Mutations in a nanobody designed against a CdiI immunity protein

A tyrosine on a helix of the target, a CdiI immunity protein domain-containing protein from Actinomycetes, meets several residues of the starting nanobody, with other aromatic and acidic side chains lining the site. All structures and binding effects described here are computed, not measured in a laboratory.

Target: MISEGLQDFLTSYCGADEDMAETRRIMQGEAGAYFAPWLKPELDAAIADQSVSPEQARYLMSRRFGNAEEVAEWLAGLRREWFG

Starting nanobody: QVQLQESGGGLVQAGGSLRLSCAGSGRTGAFGFMAWFRQAPGKEREFVSSITSRSGRPVYRDSVKGRFTIARDNAANAVYLQMNSLKPEDTAVYYCAAHDSSRSRDYWGQGTQVTVSS

Numbering runs sequentially along each chain and follows no antibody scheme. Initially, the binder's CDR2 lies against target Tyr13, its framework covers target Tyr34, Phe35 and Trp38, and its CDR3 reaches target Glu22, Ile26, Glu30 and Ala31. Each variant adds binder mutations to the best design so far, called the reference.

1. The binder receives G32E in CDR1 and S50A in CDR2, and the predicted outcome is a large decline in binding. No reliable pose emerges. Alanine lacks the hydroxyl with which binder Ser50 hydrogen-bonds to target Tyr13, while glutamate adds charge where Gly32 grazed target Glu22. Either could be responsible.

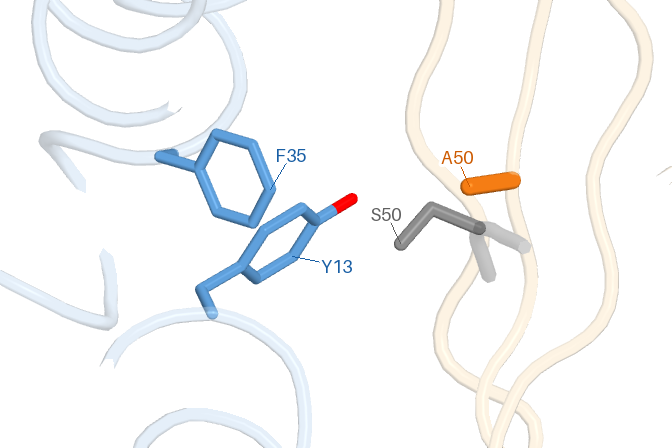
S50A near target Tyr13 and Phe35, with the old side chain gray, the new one orange and target residues blue. Dashes in these pictures mark polar contacts in a single prediction; only those that persist from model to model count as bonds in the text.

2. With S102D and S104R in CDR3, the predicted interface is better than that of the reference. Binder position 102 has no stable contact before or after. Ser104 only brushed target Arg25, whereas Arg104 packs against it, which may outweigh the repulsion between their charges. Both mutations are carried forward.

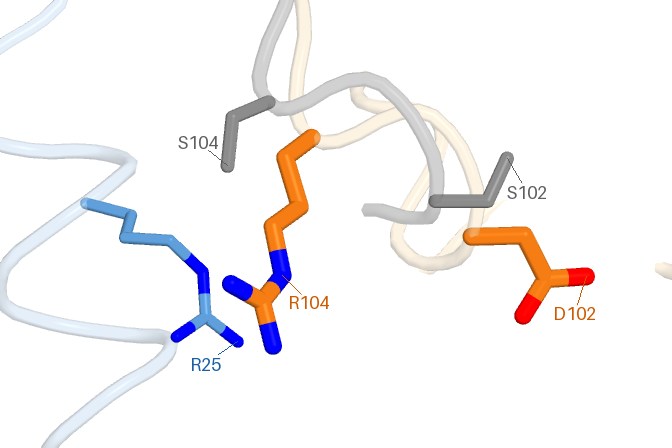
S104R and S102D, shown with target Arg25.

3. Versus the reference, the variant with V59S in CDR2 and H99S in CDR3 is predicted to be a much weaker binder. Binder Val59 rested against target Asp8, Phe9, Tyr13 and Trp38, a surface that serine hardly reaches. Ser99 hydrogen-bonds to target Glu22 and Arg25 but gives up the histidine's packing on Glu22 and Ile26. The new polar contacts apparently cannot replace the lost packing.

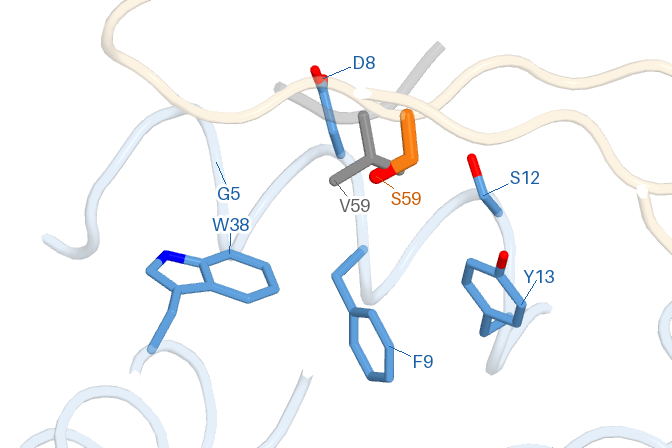
V59S among target Asp8, Phe9, Tyr13 and Trp38.

4. R54S in CDR2 and H99Y in CDR3 together shift predicted binding strongly for the better. Binder Arg54 hydrogen-bonded to the backbone of target Asp17 and lay against Glu18; Ser54 hydrogen-bonds to Glu18 instead. Tyr99 keeps the histidine's contacts with target Glu22 and Ile26, perhaps covering them better with its larger ring. Binder Arg61 also gains packing on target Trp38. Both mutations join the reference, though their contributions cannot be separated.

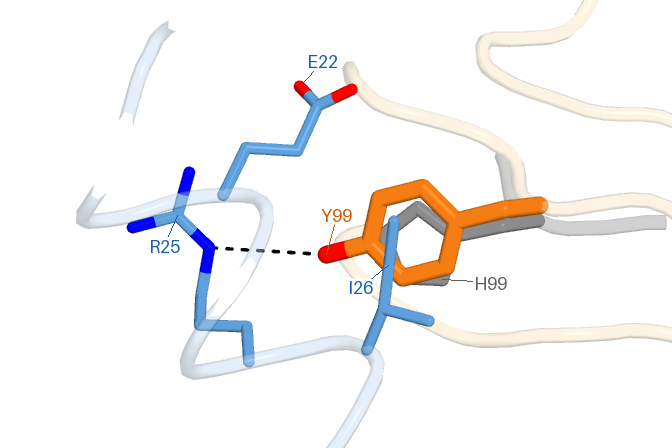
H99Y beside target Glu22, Arg25 and Ile26.

5. S50V and S55R are introduced in CDR2, and the computed outcome is a steep decline. Binder Val50 trades the hydrogen bond to target Tyr13 for packing on Ile26, and Arg55, like the serine before it, only skims target Glu18. The pose moves, and the framework loses contacts with target Tyr34, Phe35 and Trp38. The serine hydroxyl at position 50 may help hold the binder in register.

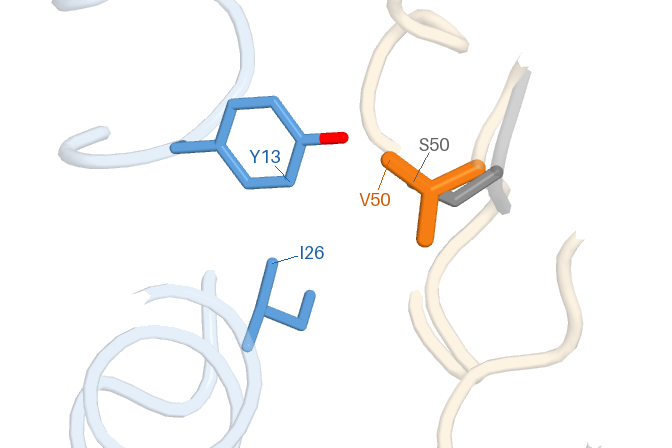
S50V with target Tyr13 and Ile26, the old binder superimposed on the new pose.

6. The modelled interface for F33W in CDR1 with S50L is far worse than that of the reference. Binder Trp33 keeps the phenylalanine's contact with target Ile26, loses Ala31 and gains a backbone hydrogen bond with Glu22. Leu50 packs against target Tyr13 and Ile26 but cannot retain the hydrogen bond. The binder shifts, possibly to accommodate the bulk, and its Phe37 and Arg45 leave target Tyr34 for Glu30.

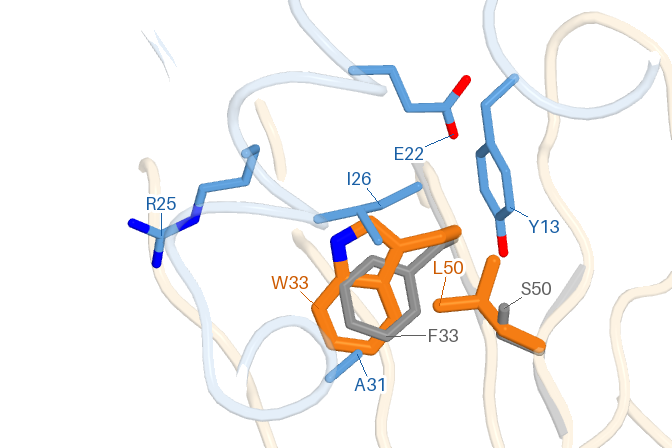
F33W and S50L near target Tyr13, Glu22, Ile26 and Ala31, the old binder overlaid on the new pose.

7. The variant carrying P58A in CDR2 and R104G is expected to bind much more weakly than the reference. Binder Gly104 loses the packing on target Arg25. Ala58, like proline, makes only glancing contact with target Asp8 and Ser12, but neighboring Arg57 loses its backbone hydrogen bond with Ser12. Removing the proline may loosen the loop.

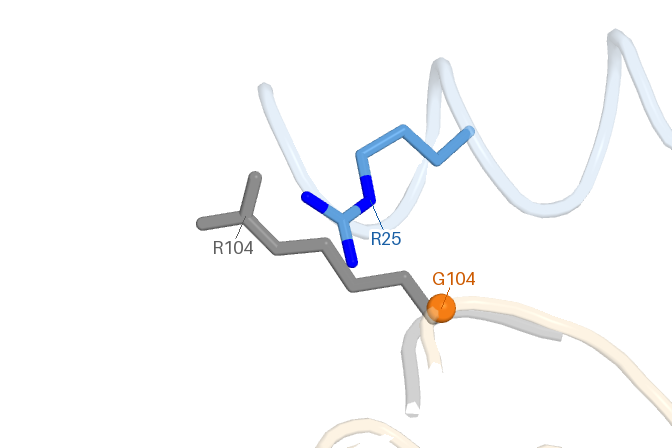
R104G next to target Arg25.

8. P58L and D106E in CDR3, placed in the reference, shift predicted binding sharply downward. The complex has no dependable pose. Binder Asp106 hydrogen-bonded to the backbone of target Ala31 despite lying near Glu30, and a longer acid may fit that arrangement poorly. Losing the rigid, lightly contacting Pro58 could also contribute.

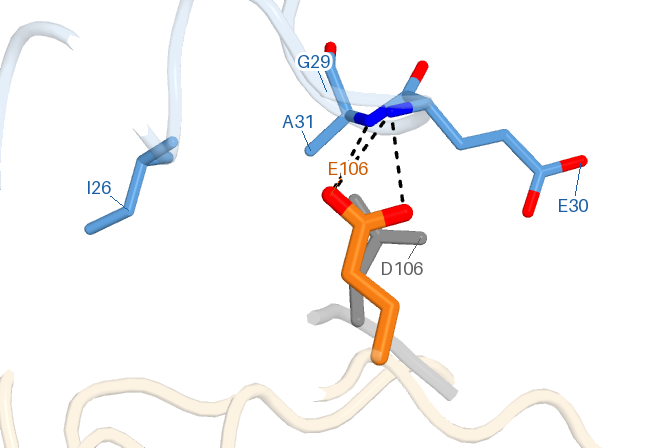
D106E with target Ile26, Gly29, Glu30 and Ala31.

9. The binder takes T52F in CDR2 and R104M, and the predicted result is a large decline. Binder Phe52 extends the threonine's packing on target Tyr13 to Ser12, but nearby Ser54 loses its hydrogen bond to target Glu18, suggesting that the ring displaces the loop. Met104 still packs on target Arg25, without the charge repulsion, so its contacts reveal no obvious penalty.

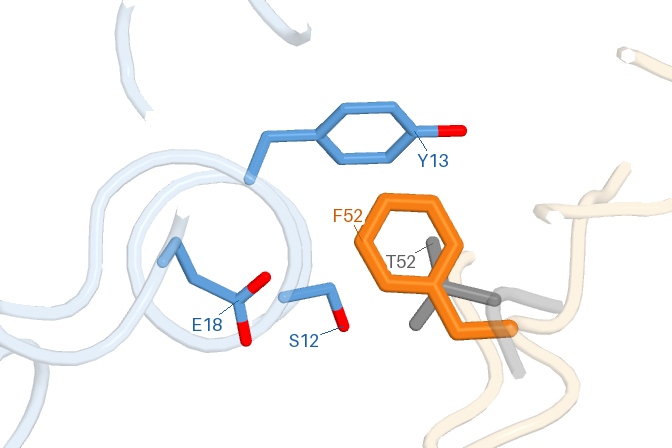
T52F beside target Ser12, Tyr13 and Glu18.

10. The computed interface for G32V with T52V is much poorer than that of the reference. Binder Val32 presses on target Glu22, which glycine scarcely touched, and Val52 adds target Ser12 to the Tyr13 contact. Binder Ser101, however, loses its hydrogen bond to Glu22, and Arg61 and Asp62 release target Trp38 and Gly5. A side chain at position 32 may crowd the site.

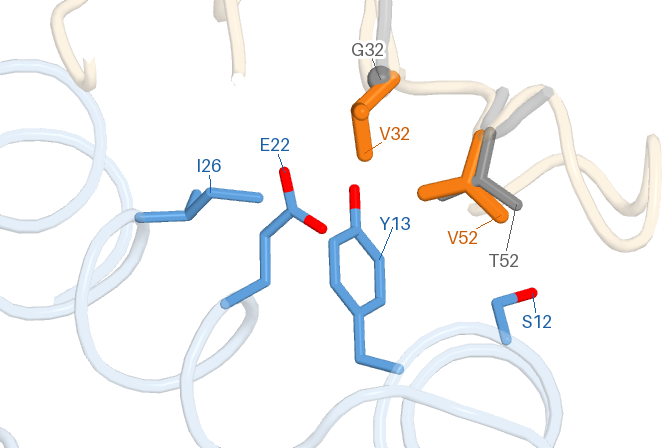
T52V and G32V with target Ser12, Tyr13, Glu22 and Ile26.

11. Against the reference, the variant with R104G and D106N is predicted to be by far the weaker binder. Its placement is too uncertain to assign contacts. Binder Asn106 removes a negative charge near target Glu30, but Gly104 removes the side chain that lay against target Arg25 and may make CDR3 more flexible.

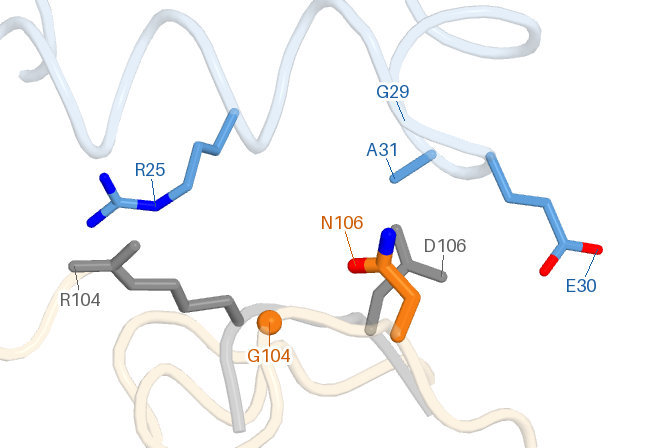
D106N and R104G near target Arg25, Glu30 and Ala31.

12. T52L and R57H, both in CDR2, shift predicted binding favorably. Binder Leu52 packs on target Tyr13 as threonine did. His57 keeps the arginine's contact with target Thr11 and backbone hydrogen bond with Ser12, adding packing on Asp8 and Ser12 and a hydrogen bond to Asp8. Binder Ser55 now hydrogen-bonds to Ser12 as well, although Lys65 loses a salt bridge with target Glu4. The loop appears to seat more closely, and both mutations are retained.

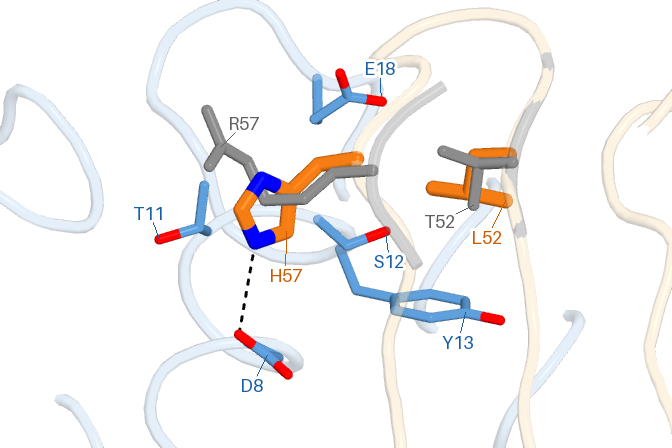
R57H and T52L with target Asp8, Thr11, Ser12, Tyr13 and Glu18.

13. F33I and R104Y are made in the binder, and the predicted outcome is a pronounced decline. No trustworthy pose is found. Isoleucine replaces the flat ring that lay on target Ile26 and Ala31, and tyrosine replaces the flexible chain against target Arg25. Either shape may fit poorly.

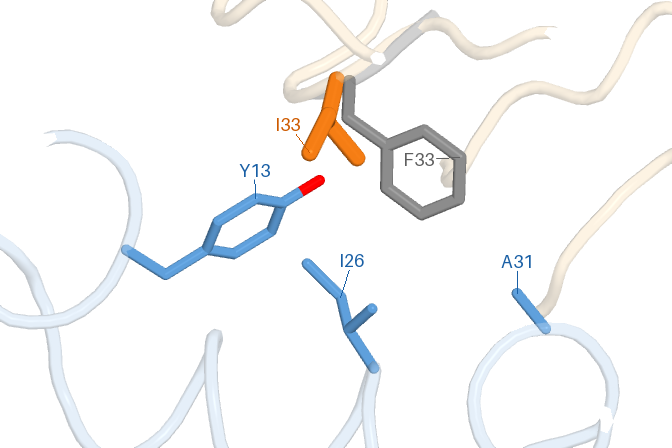
F33I near target Tyr13, Ile26 and Ala31, the variant overlaid on the earlier design's pose.

14. With S54R and D106N, the modelled interface is far worse than that of the reference. Binder Arg54 loses the serine's hydrogen bond to target Glu18 and forms no salt bridge, merely brushing Asp17, Glu18 and Asp19. Asn106 keeps the bond to the target Ala31 backbone and adds one to that of Glu30. Position 54 is therefore the likelier cause, consistent with variant 4, although binder Arg61 also leaves target Trp38.

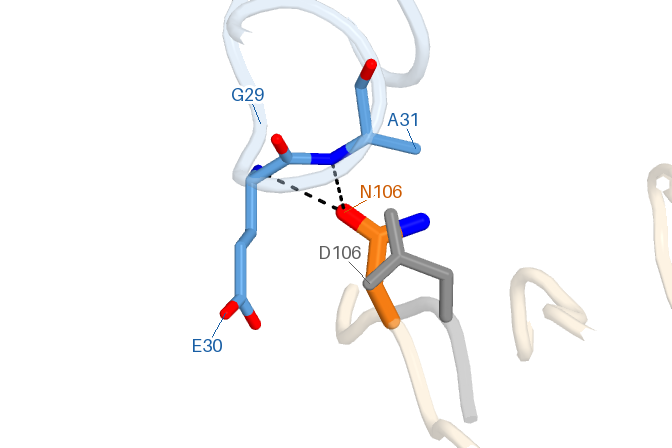
D106N beside target Gly29, Glu30 and Ala31.

15. Relative to the reference, the variant with L52Y and V59H is expected to be a much weaker binder. The model cannot place it reliably. Both mutations put larger, more polar rings where aliphatic side chains met target Tyr13 and, for binder Val59, Asp8 and Phe9. Crowding is a plausible explanation.

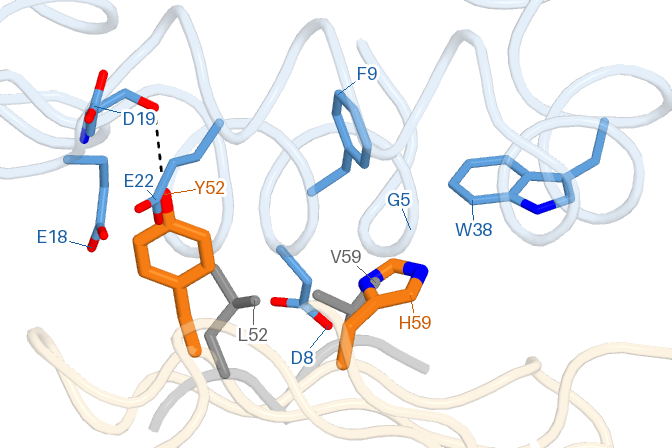
V59H and L52Y with target Asp8, Phe9, Glu18, Glu22 and Trp38.

16. H57L and D106Y together shift predicted binding strongly for the worse. Binder Leu57 keeps the contacts with target Thr11 and Ser12 but loses Asp8, and Ser55 loses a backbone hydrogen bond with target Glu18. Tyr106 packs on target Gly29, Glu30 and Ala31, exchanging a hydrogen bond to the Ala31 backbone for one to that of Ile26. The added packing apparently does not offset these losses.

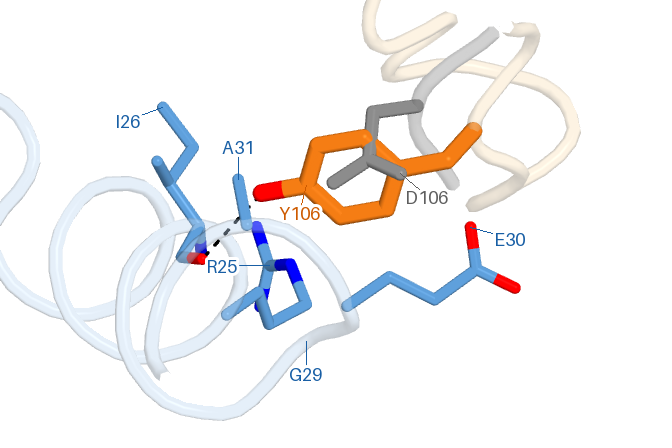
D106Y among target Ile26, Gly29, Glu30 and Ala31.

The best design is variant 12, which carries T52L, R54S, R57H, H99Y, S102D and S104R. It is predicted to bind far better than the starting nanobody, and its interface is modelled with confidence.

Final nanobody: QVQLQESGGGLVQAGGSLRLSCAGSGRTGAFGFMAWFRQAPGKEREFVSSILSSSGHPVYRDSVKGRFTIARDNAANAVYLQMNSLKPEDTAVYYCAAYDSDRRRDYWGQGTQVTVSS

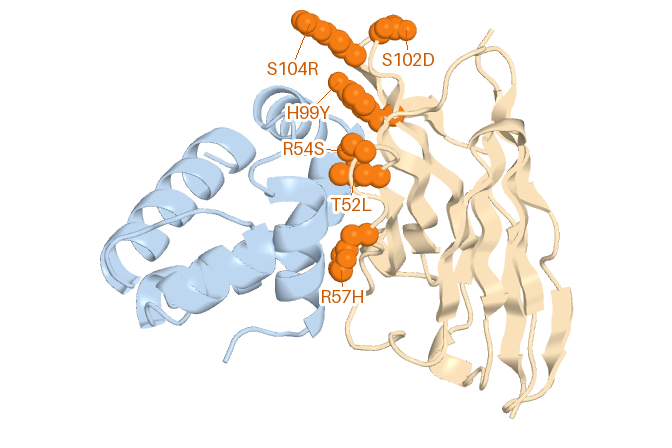
The final complex, with the target pale blue, the binder pale orange and side chains that differ from the start as orange spheres.

Because all mutations come in pairs, preferences at single positions remain inferences. Around target Tyr13, the predictions favor a small hydroxyl at binder position 50 and aliphatic side chains, Leu52 and Val59. Along target Asp8, Ser12 and Glu18, they favor compact hydrogen-bonding residues: Ser54, Ser55 and His57. Target Ile26 suits the aromatic rings of binder Phe33 and Tyr99, while Arg104 lies on target Arg25 and Asp106 bonds to the Ala31 backbone. The binder's Phe37, Arg45, Phe47, Arg61 and Trp108 cover the aromatic patch of target Tyr34, Phe35 and Trp38.

The predictions disfavor variants that remove the Ser50 hydroxyl, put rings at binder positions 52 or 59, or replace Gly32, Pro58 or Arg104. They give no support to adding arginine to CDR2 simply because the target is acidic. Close fit and well-placed hydrogen bonds appear to matter more here than complementary charge.